# Designing a minibinder against a bacterial MIP18 family-like protein

The binder covers a surface made largely of loops, where prolines and aromatic side chains lie among a few acidic residues. This surface belongs to a bacterial MIP18 family-like domain-containing protein, and the 93-residue minibinder meets it with two helices.

Target sequence: MGVESDEQYRQGTGRMTDQVQNREESLREALRVVIDPEIGMNVVELGLIRGIEIHEDRAHITMIMTTPFCPYAPQLLEQVRRTAQEFLNLPTTIEMGLEMWDPSMMEDGAADDWGLF

Starting binder sequence: SRRRRGVRAFLELIDKTYRDARRAIREYKRESEESADPDEARRILISMVLQFRQYAINQLNYFVEKNGLEELYEDLLEIIEDKTAKLFEVVNQ

Modelled complex:
């Protein structure tokens, strides 16, 4: 469903809001290569990417894990950070968010593939 | 049966989460043995136990609602509370 709206203030060549939304959506798609090793599904379809902030000189990502105390969390966070930095060509930081993951955060249809319950 | 497999899968999730929490608590205790602020270290350990409990209850709610198994809620909650008590024992060791 990814819809990017052409929002409202196209003037001459300026499309700052569209460019930010396009980059955020494109980054989200690029992050689908990162697989949660506990579940075997990608971090985007699991709904783990909770925030993306892209600025002219840096980016910041907020991510959560499907379970608390995951021993692989540092490695997965670093993989997401590195993938985003390479895709954006910007210095990128990442933090673990405070939300507790819930299966309803998955993209439509992904929960059927999860199969745990 | 599908009900029996679902309950087993739920319990395996809770058991794995318990083991991960216990490991994390023991590692933090080891790392904080010489802490200048033992009261803060204890608060962090307690928060880890409560995080386990909150997560497990959230998963229980989802599991029973999705599968129409509300009749099992109290039995499964007791299992979660027993594991929570064991984690508090680890904190107090």
């Amino acid at each position: 469903m990814g819809v990017e709206s052409d929002e409202q203030y196209r003037q001459g060549t300026g499309r700052m809001t569209d460019q930010v939304q396009n980059r955020e959506e494109s980054l989200r798609e690029a992050l689908r290569v990162v697989i949660d090793p506990e579940i075997g599904m990608n971090v985007v379809e699991l709904g783990l990417i909770r925030g993306i902030e892209i600025h002219e000189d840096r980016a910041h990502i907020t991510m959560i894990m499907t379970t608390p105390f995951c021993p692989y969390a540092p490695q997965l966070l670093e993989q997401v950070r590195r993938t985003a930095q390479e895709f954006l060509n910007l210095p990128t930081t990442i933090e673990m968010g405070l939300e507790m993951w819930d299966p309803s955060m998955m993209e439509d249809g992904a929960a059927d593939d999860w199969g745990l319950f | 049966s599908r009900r029996r497999r679902g309950v087993r899968a739920f319990l395996e999730l809770i058991d794995k989460t318990y083991r991960d929490a216990r490991r994390a608590i023991r590692e933090y205790k080891r790392e904080s043995e010489e802490s200048a602020d033992p009261d803060e270290a204890r608060r962090i350990l307690i928060s880890m136990v409560l995080q386990f409990r909150q997560y497990a209850i959230n998963q229980l709610n989802y599991f029973v609602e999705k599968n129409g198994l509300e009749e099992l809620y109290e039995d499964l909650l007791e299992i979660i509370e027993d594991k929570t008590a064991k984690l508090f024992e680890v904190v107090n060791q």

All structures and effects described here are predictions from a structural model, plausible but untested by experiment. Mutations are always in the binder, and each variant is made from and compared with the current lead, the best design up to that point.

## 1. What do A9K and Y55W do to the starting design?

Together they are predicted to strengthen binding, and the variant becomes the current lead. On binder helix 2, tryptophan 55 keeps the tyrosine's hydrogen bond to the backbone of target T66 and its contacts with T67, P68 and M100. On helix 1, position 9 shifts from target L116 to G115. The larger ring may cover its patch more fully, but neither mutation is tested alone.

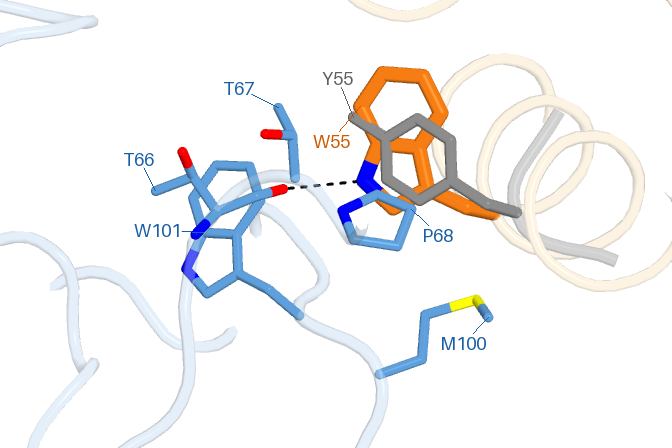
Y55W beside target T66, T67, P68 and M100, with the old side chain in gray, the new one in orange and target residues in blue. Here and below, any dashes link polar atoms that lie close in one sampled model; some don't hold up in repeat predictions, and the text doesn't count them.

## 2. How do L13F, Q51L and Q59M fare together?

This trio is predicted to strengthen binding, and all three are carried forward. Position 13, on helix 1, trades target W114 for T67, L116 and F117. On helix 2, leucine 51 touches target F69 as well as P68, while methionine 59 stays against target W101 and P103. Replacing polar amides with nonpolar side chains plausibly suits these rings, though the credit cannot be divided here.

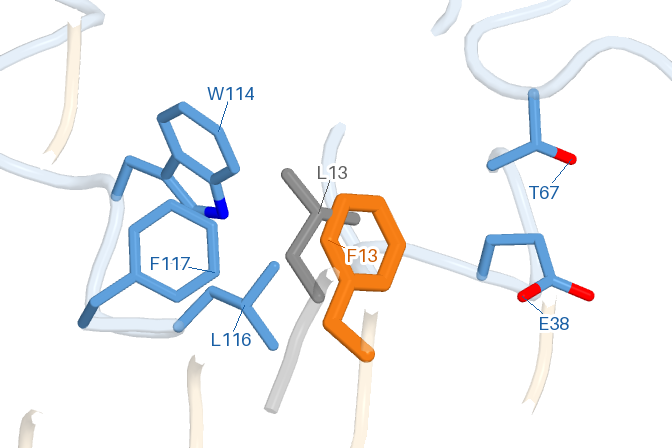
L13F among target E38, T67, W114, L116 and F117.

## 3. What happens with T17L?

The mutation is predicted to weaken binding, so threonine stays. From helix 1, threonine 17 rests against target P68, whereas leucine also reaches T67 and F69. Nearby, binder F13 loses target L116. The bulkier residue may disturb its neighbors' fit, so touching more of the target need not help.

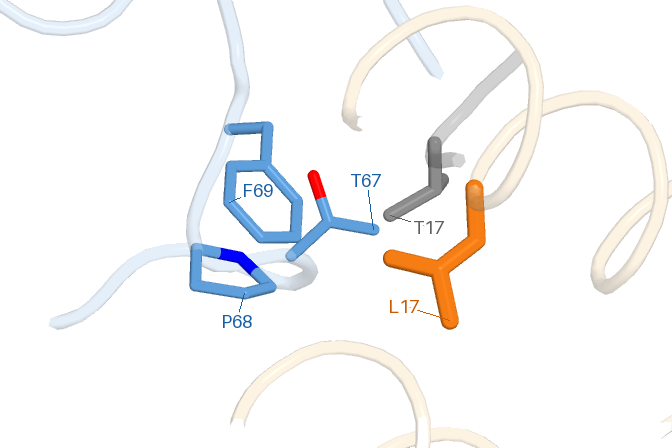
T17L next to target T67, P68 and F69.

## 4. What comes of pairing F13I with A24V?

Weaker binding is predicted, and the current lead stands. Isoleucine 13 keeps target L116 and picks up W114, but gives up the phenylalanine's contacts with T67 and F117. Farther along helix 1, position 24 touches target F69 as either alanine or valine. Loss of the aromatic ring is the likelier cause, although the valine may contribute.

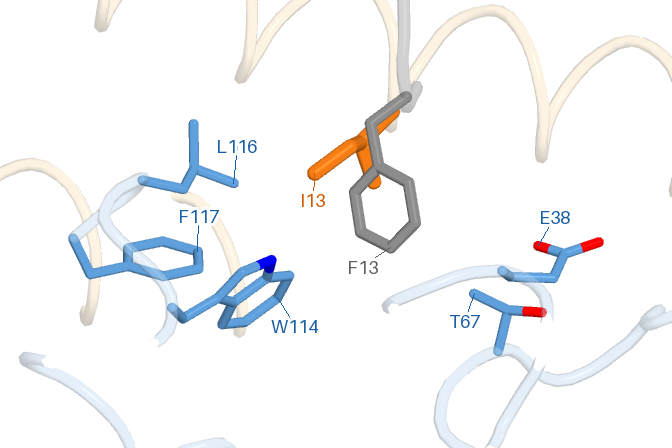
F13I with target T67, W114, L116 and F117.

## 5. Do S35T and L51A make a difference?

Predicted binding is about the same, and neither is kept. Position 35 lies in a binder loop and has no lasting contact with the target in either form. Leucine 51 lies against target P68 and F69, while alanine only grazes these and M100. That packing therefore seems to contribute little.

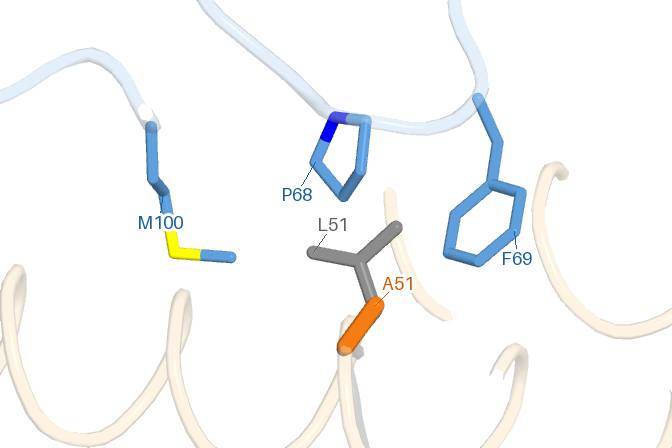
L51A near target P68, F69 and M100.

## 6. How does the binder respond to D20I and M59I?

The pair is predicted to leave binding essentially unchanged, so the current lead remains. On helix 1, isoleucine 20 adds target P71 to the aspartate's contact with F69. Isoleucine 59 retains target W101 and P103 and adds F117. Either the extra nonpolar contacts are worth little or the two mutations offset each other.

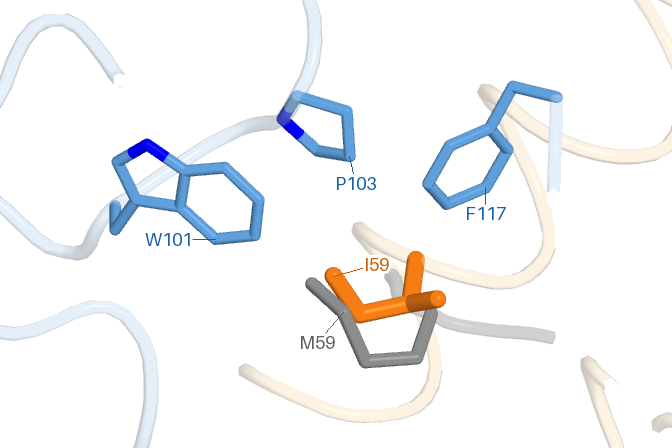
M59I facing target W101, P103 and F117.

## 7. What is the effect of L51Y?

No clear change in binding is predicted, and leucine is retained. Tyrosine keeps target P68 and exchanges F69 for M100. Together with the alanine variant, this suggests that binder position 51 accepts side chains of very different sizes.

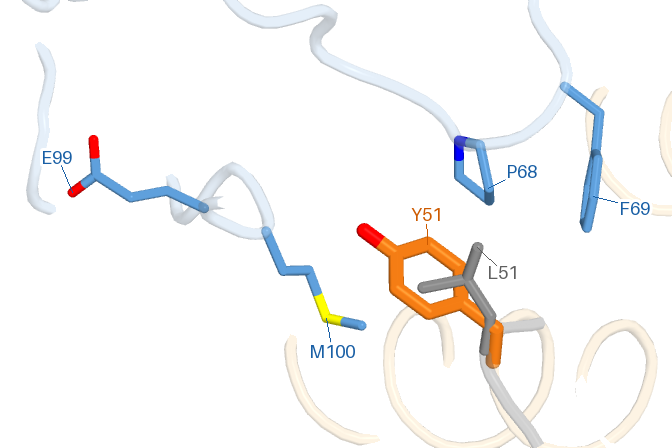
L51Y alongside target P68, F69, E99 and M100.

## 8. How does A21L compare with the current lead?

It is predicted to weaken binding and is set aside. Alanine and leucine at this helix 1 position both touch target F69, so the contacts alone do not explain the result. One possibility is that the target's ring needs the room a small side chain leaves.

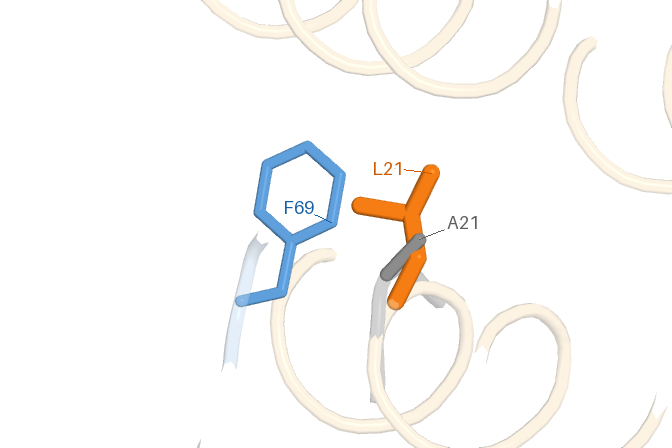
A21L beside target F69.

## 9. What if D20K accompanies A21L?

The combination is predicted to weaken binding greatly, and both mutations are dropped. Lysine 20 leaves target F69, lies against E38 and P71, and forms a salt bridge with E38. Leucine 21 still touches target F69. The loss is larger than with A21L alone, suggesting that, at least beside that leucine, the lysine costs more than its salt bridge returns.

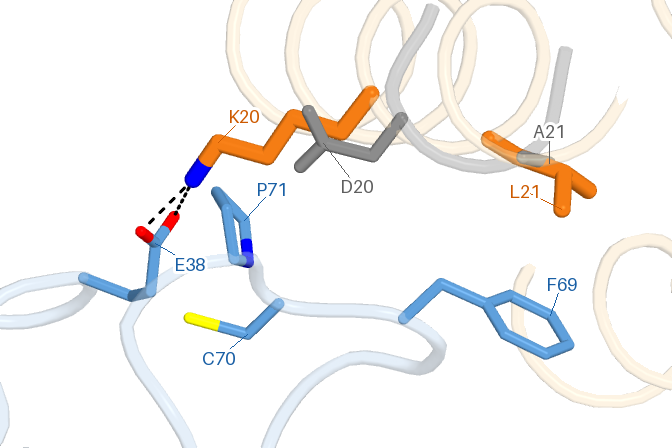
D20K and A21L with target E38, F69, C70 and P71.

## 10. Does A24F change anything?

Binding is expected to stay roughly level, and alanine remains. Phenylalanine meets target F69 as alanine does, while binder F13 loses target L116 and binder L51 loses target F69. Position 24 appears to have room for bulk without drawing a net benefit from it.

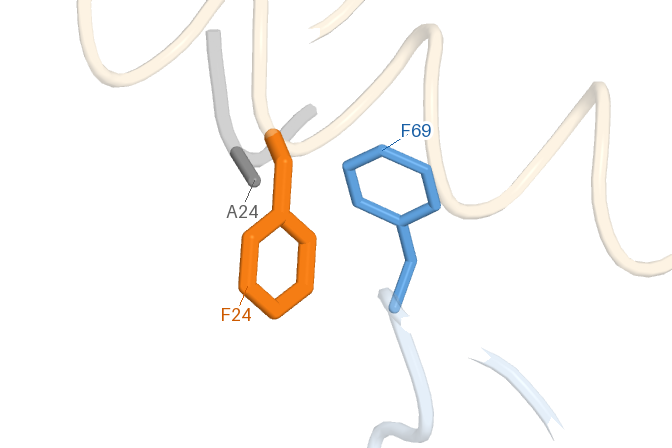
A24F next to target F69.

## 11. What follows from K16R and R23E?

These helix 1 mutations have little predicted effect on binding and are not adopted. Lysine 16 forms a salt bridge with target E38, whereas arginine only brushes E38 and I39. Position 23 makes no consistent contact before or after. The salt bridge thus seems dispensable, at least in this pairing.

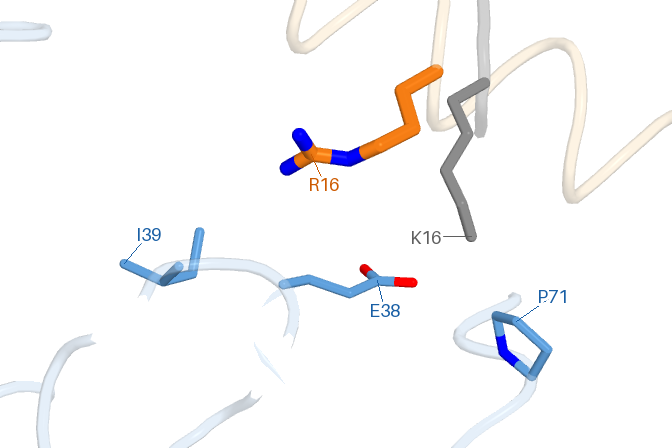
K16R near target E38, I39 and P71.

## 12. What does F13W do?

It is predicted to strengthen binding, and this variant takes over as the current lead. Tryptophan holds the phenylalanine's contacts with target T67, L116 and F117 and extends to W114. On helix 2, binder Y62 gains packing and a hydrogen bond with target D102, while binder F63 moves from target F117 to L116. As the only mutation, F13W earns the credit, probably because its larger ring spans more of this hydrophobic patch.

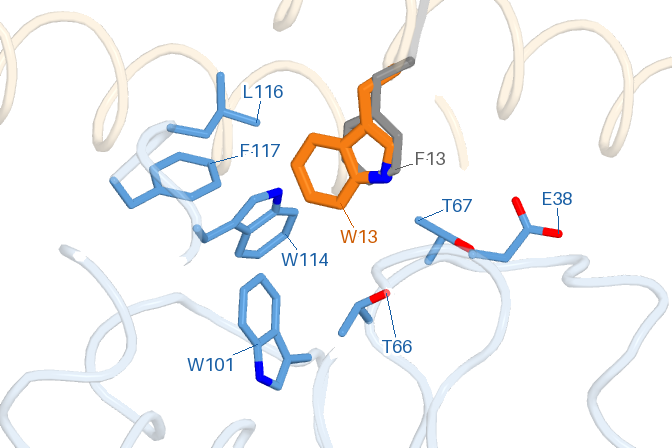
F13W among target T67, W101, W114, L116 and F117.

## 13. How does M59L fare?

Binding is predicted to weaken, so methionine stays. In the current lead it touches target W101, D102, P103 and F117, of which leucine keeps only P103. Binder W13 also shifts, losing target F117 and meeting I39, T66 and W101. Since both residues at position 59 are hydrophobic, reach and shape probably make the difference.

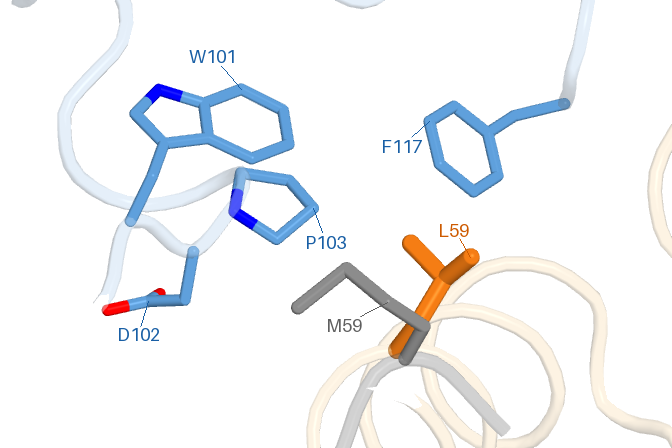
M59L facing target W101, D102, P103 and F117.

## 14. What is the result of T17K?

This mutation is predicted to weaken binding and is not kept. Lysine leaves target P68 for T67 and forms a salt bridge with E38. Meanwhile binder D20 loses target F69, and binder Y62 loses its hold on target D102. With both leucine and lysine disfavored, position 17 seems to need a compact side chain.

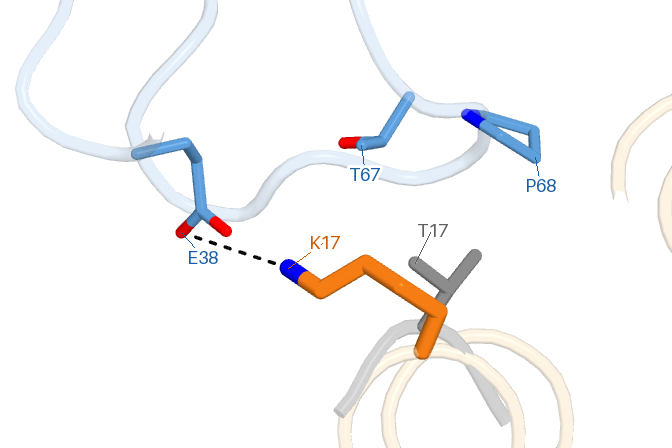
T17K beside target E38, T67 and P68.

## 15. Where does M48V leave the design?

The prediction is weaker binding, and the current lead is unchanged. Either residue reaches target F69 from helix 2. With valine, binder F52 gains that ring and binder A24 loses it, while binder T17 loses target P68 and the hydrogen bond from binder Y62 to target D102 disappears. The shorter, branched side chain may change how both helices sit on the target.

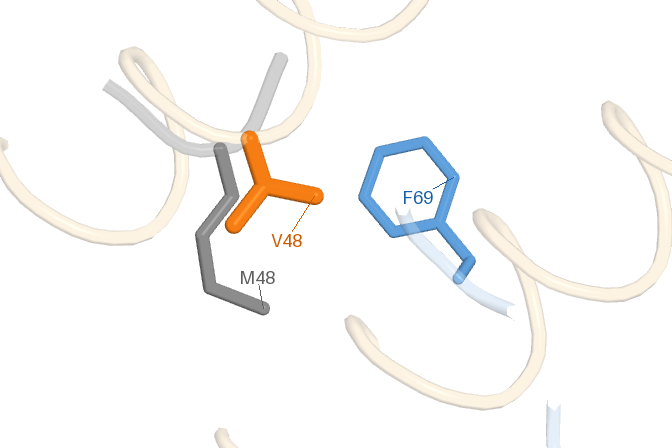
M48V with target F69.

## 16. What do K9R, F10R and K16N do in combination?

The three helix 1 mutations are predicted to weaken binding, and none is carried forward. Position 9 moves its hydrogen bond from the backbone of target W114 to that of F117. Arginine 10 lies against target W114, where phenylalanine only skims L116, and asparagine 16 loses the salt bridge to target E38. Binder W13 also parts from target L116 and F117, which may matter, but no single mutation can be blamed.

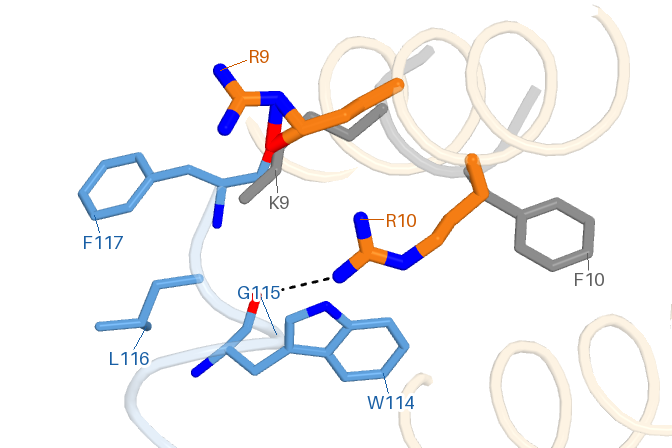
K9R and F10R along target W114, G115, L116 and F117.

## 17. Does K66F alter binding?

Predicted binding hardly moves, so lysine stays. From helix 2, lysine 66 forms a salt bridge with target D112 and touches F117. Phenylalanine keeps target F117 and replaces the charge pair with a contact to P103, apparently an even trade.

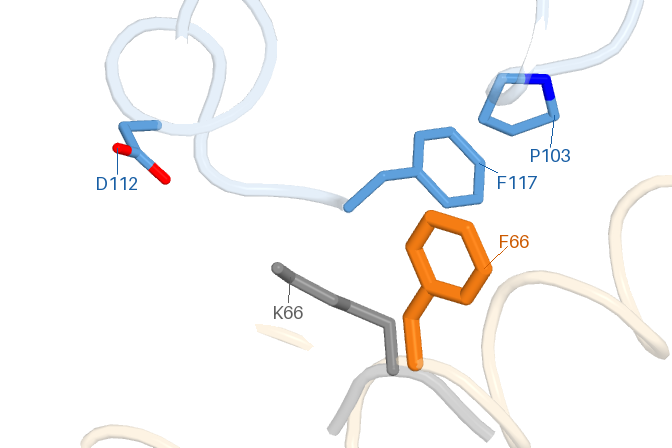
K66F near target P103, D112 and F117.

## 18. What happens when W13F is combined with M59Q?

Restoring these earlier residues is predicted to weaken binding, and both are rejected. Phenylalanine 13 loses target W114 and F117, though it gains W101. Glutamine 59 forms a hydrogen bond to the backbone of target W101 but gives up the methionine's broad packing, and binder Y62 loses target D102. The result agrees with the preference for tryptophan in variant 12, while the glutamine's share remains uncertain.

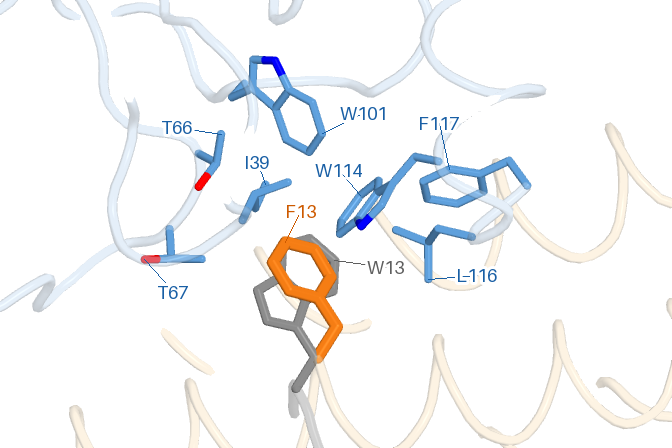
W13F among target T67, W101, W114, L116 and F117.

## Which design comes out best?

Variant 12 is the overall best, with far stronger predicted binding than the starting design. Relative to that start, it carries A9K, L13W, Q51L, Y55W and Q59M.

Final binder sequence: SRRRRGVRKFLEWIDKTYRDARRAIREYKRESEESADPDEARRILISMVLLFRQWAINMLNYFVEKNGLEELYEDLLEIIEDKTAKLFEVVNQ

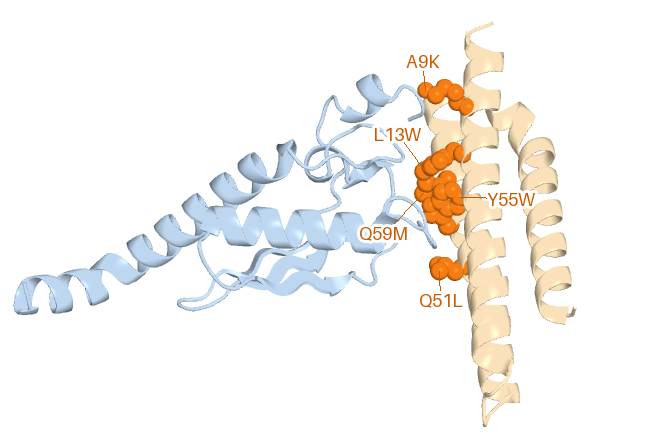
The final complex, with the target in pale blue, the binder in pale orange and the side chains that differ from the start as orange spheres.

## What does this target want from a binder?

The predictions favor broad nonpolar contact with the patch around target W114, L116 and F117. Binder position 13 does best with a large aromatic, tryptophan above phenylalanine. Position 59 favors methionine, which stretches across target W101, P103 and F117; isoleucine is tolerated in a paired variant, whereas leucine falls short. Tryptophan 55 covers target T67, P68 and M100 and bonds to the backbone of T66, although its benefit is seen only together with lysine 9.

Around target P68 and F69, the predictions favor a compact threonine at binder position 17, a small alanine at 21 and a flexible methionine at 48. Binder positions 24, 51 and 66 are more permissive.

The changes to avoid are longer side chains at 17 or 21, valine at 48, leucine at 59 and a smaller side chain at 13. Salt bridges appear to count for less than fit: variants that add one to target E38 are predicted to bind more weakly, and those to target E38 or D112 can be given up with little predicted change.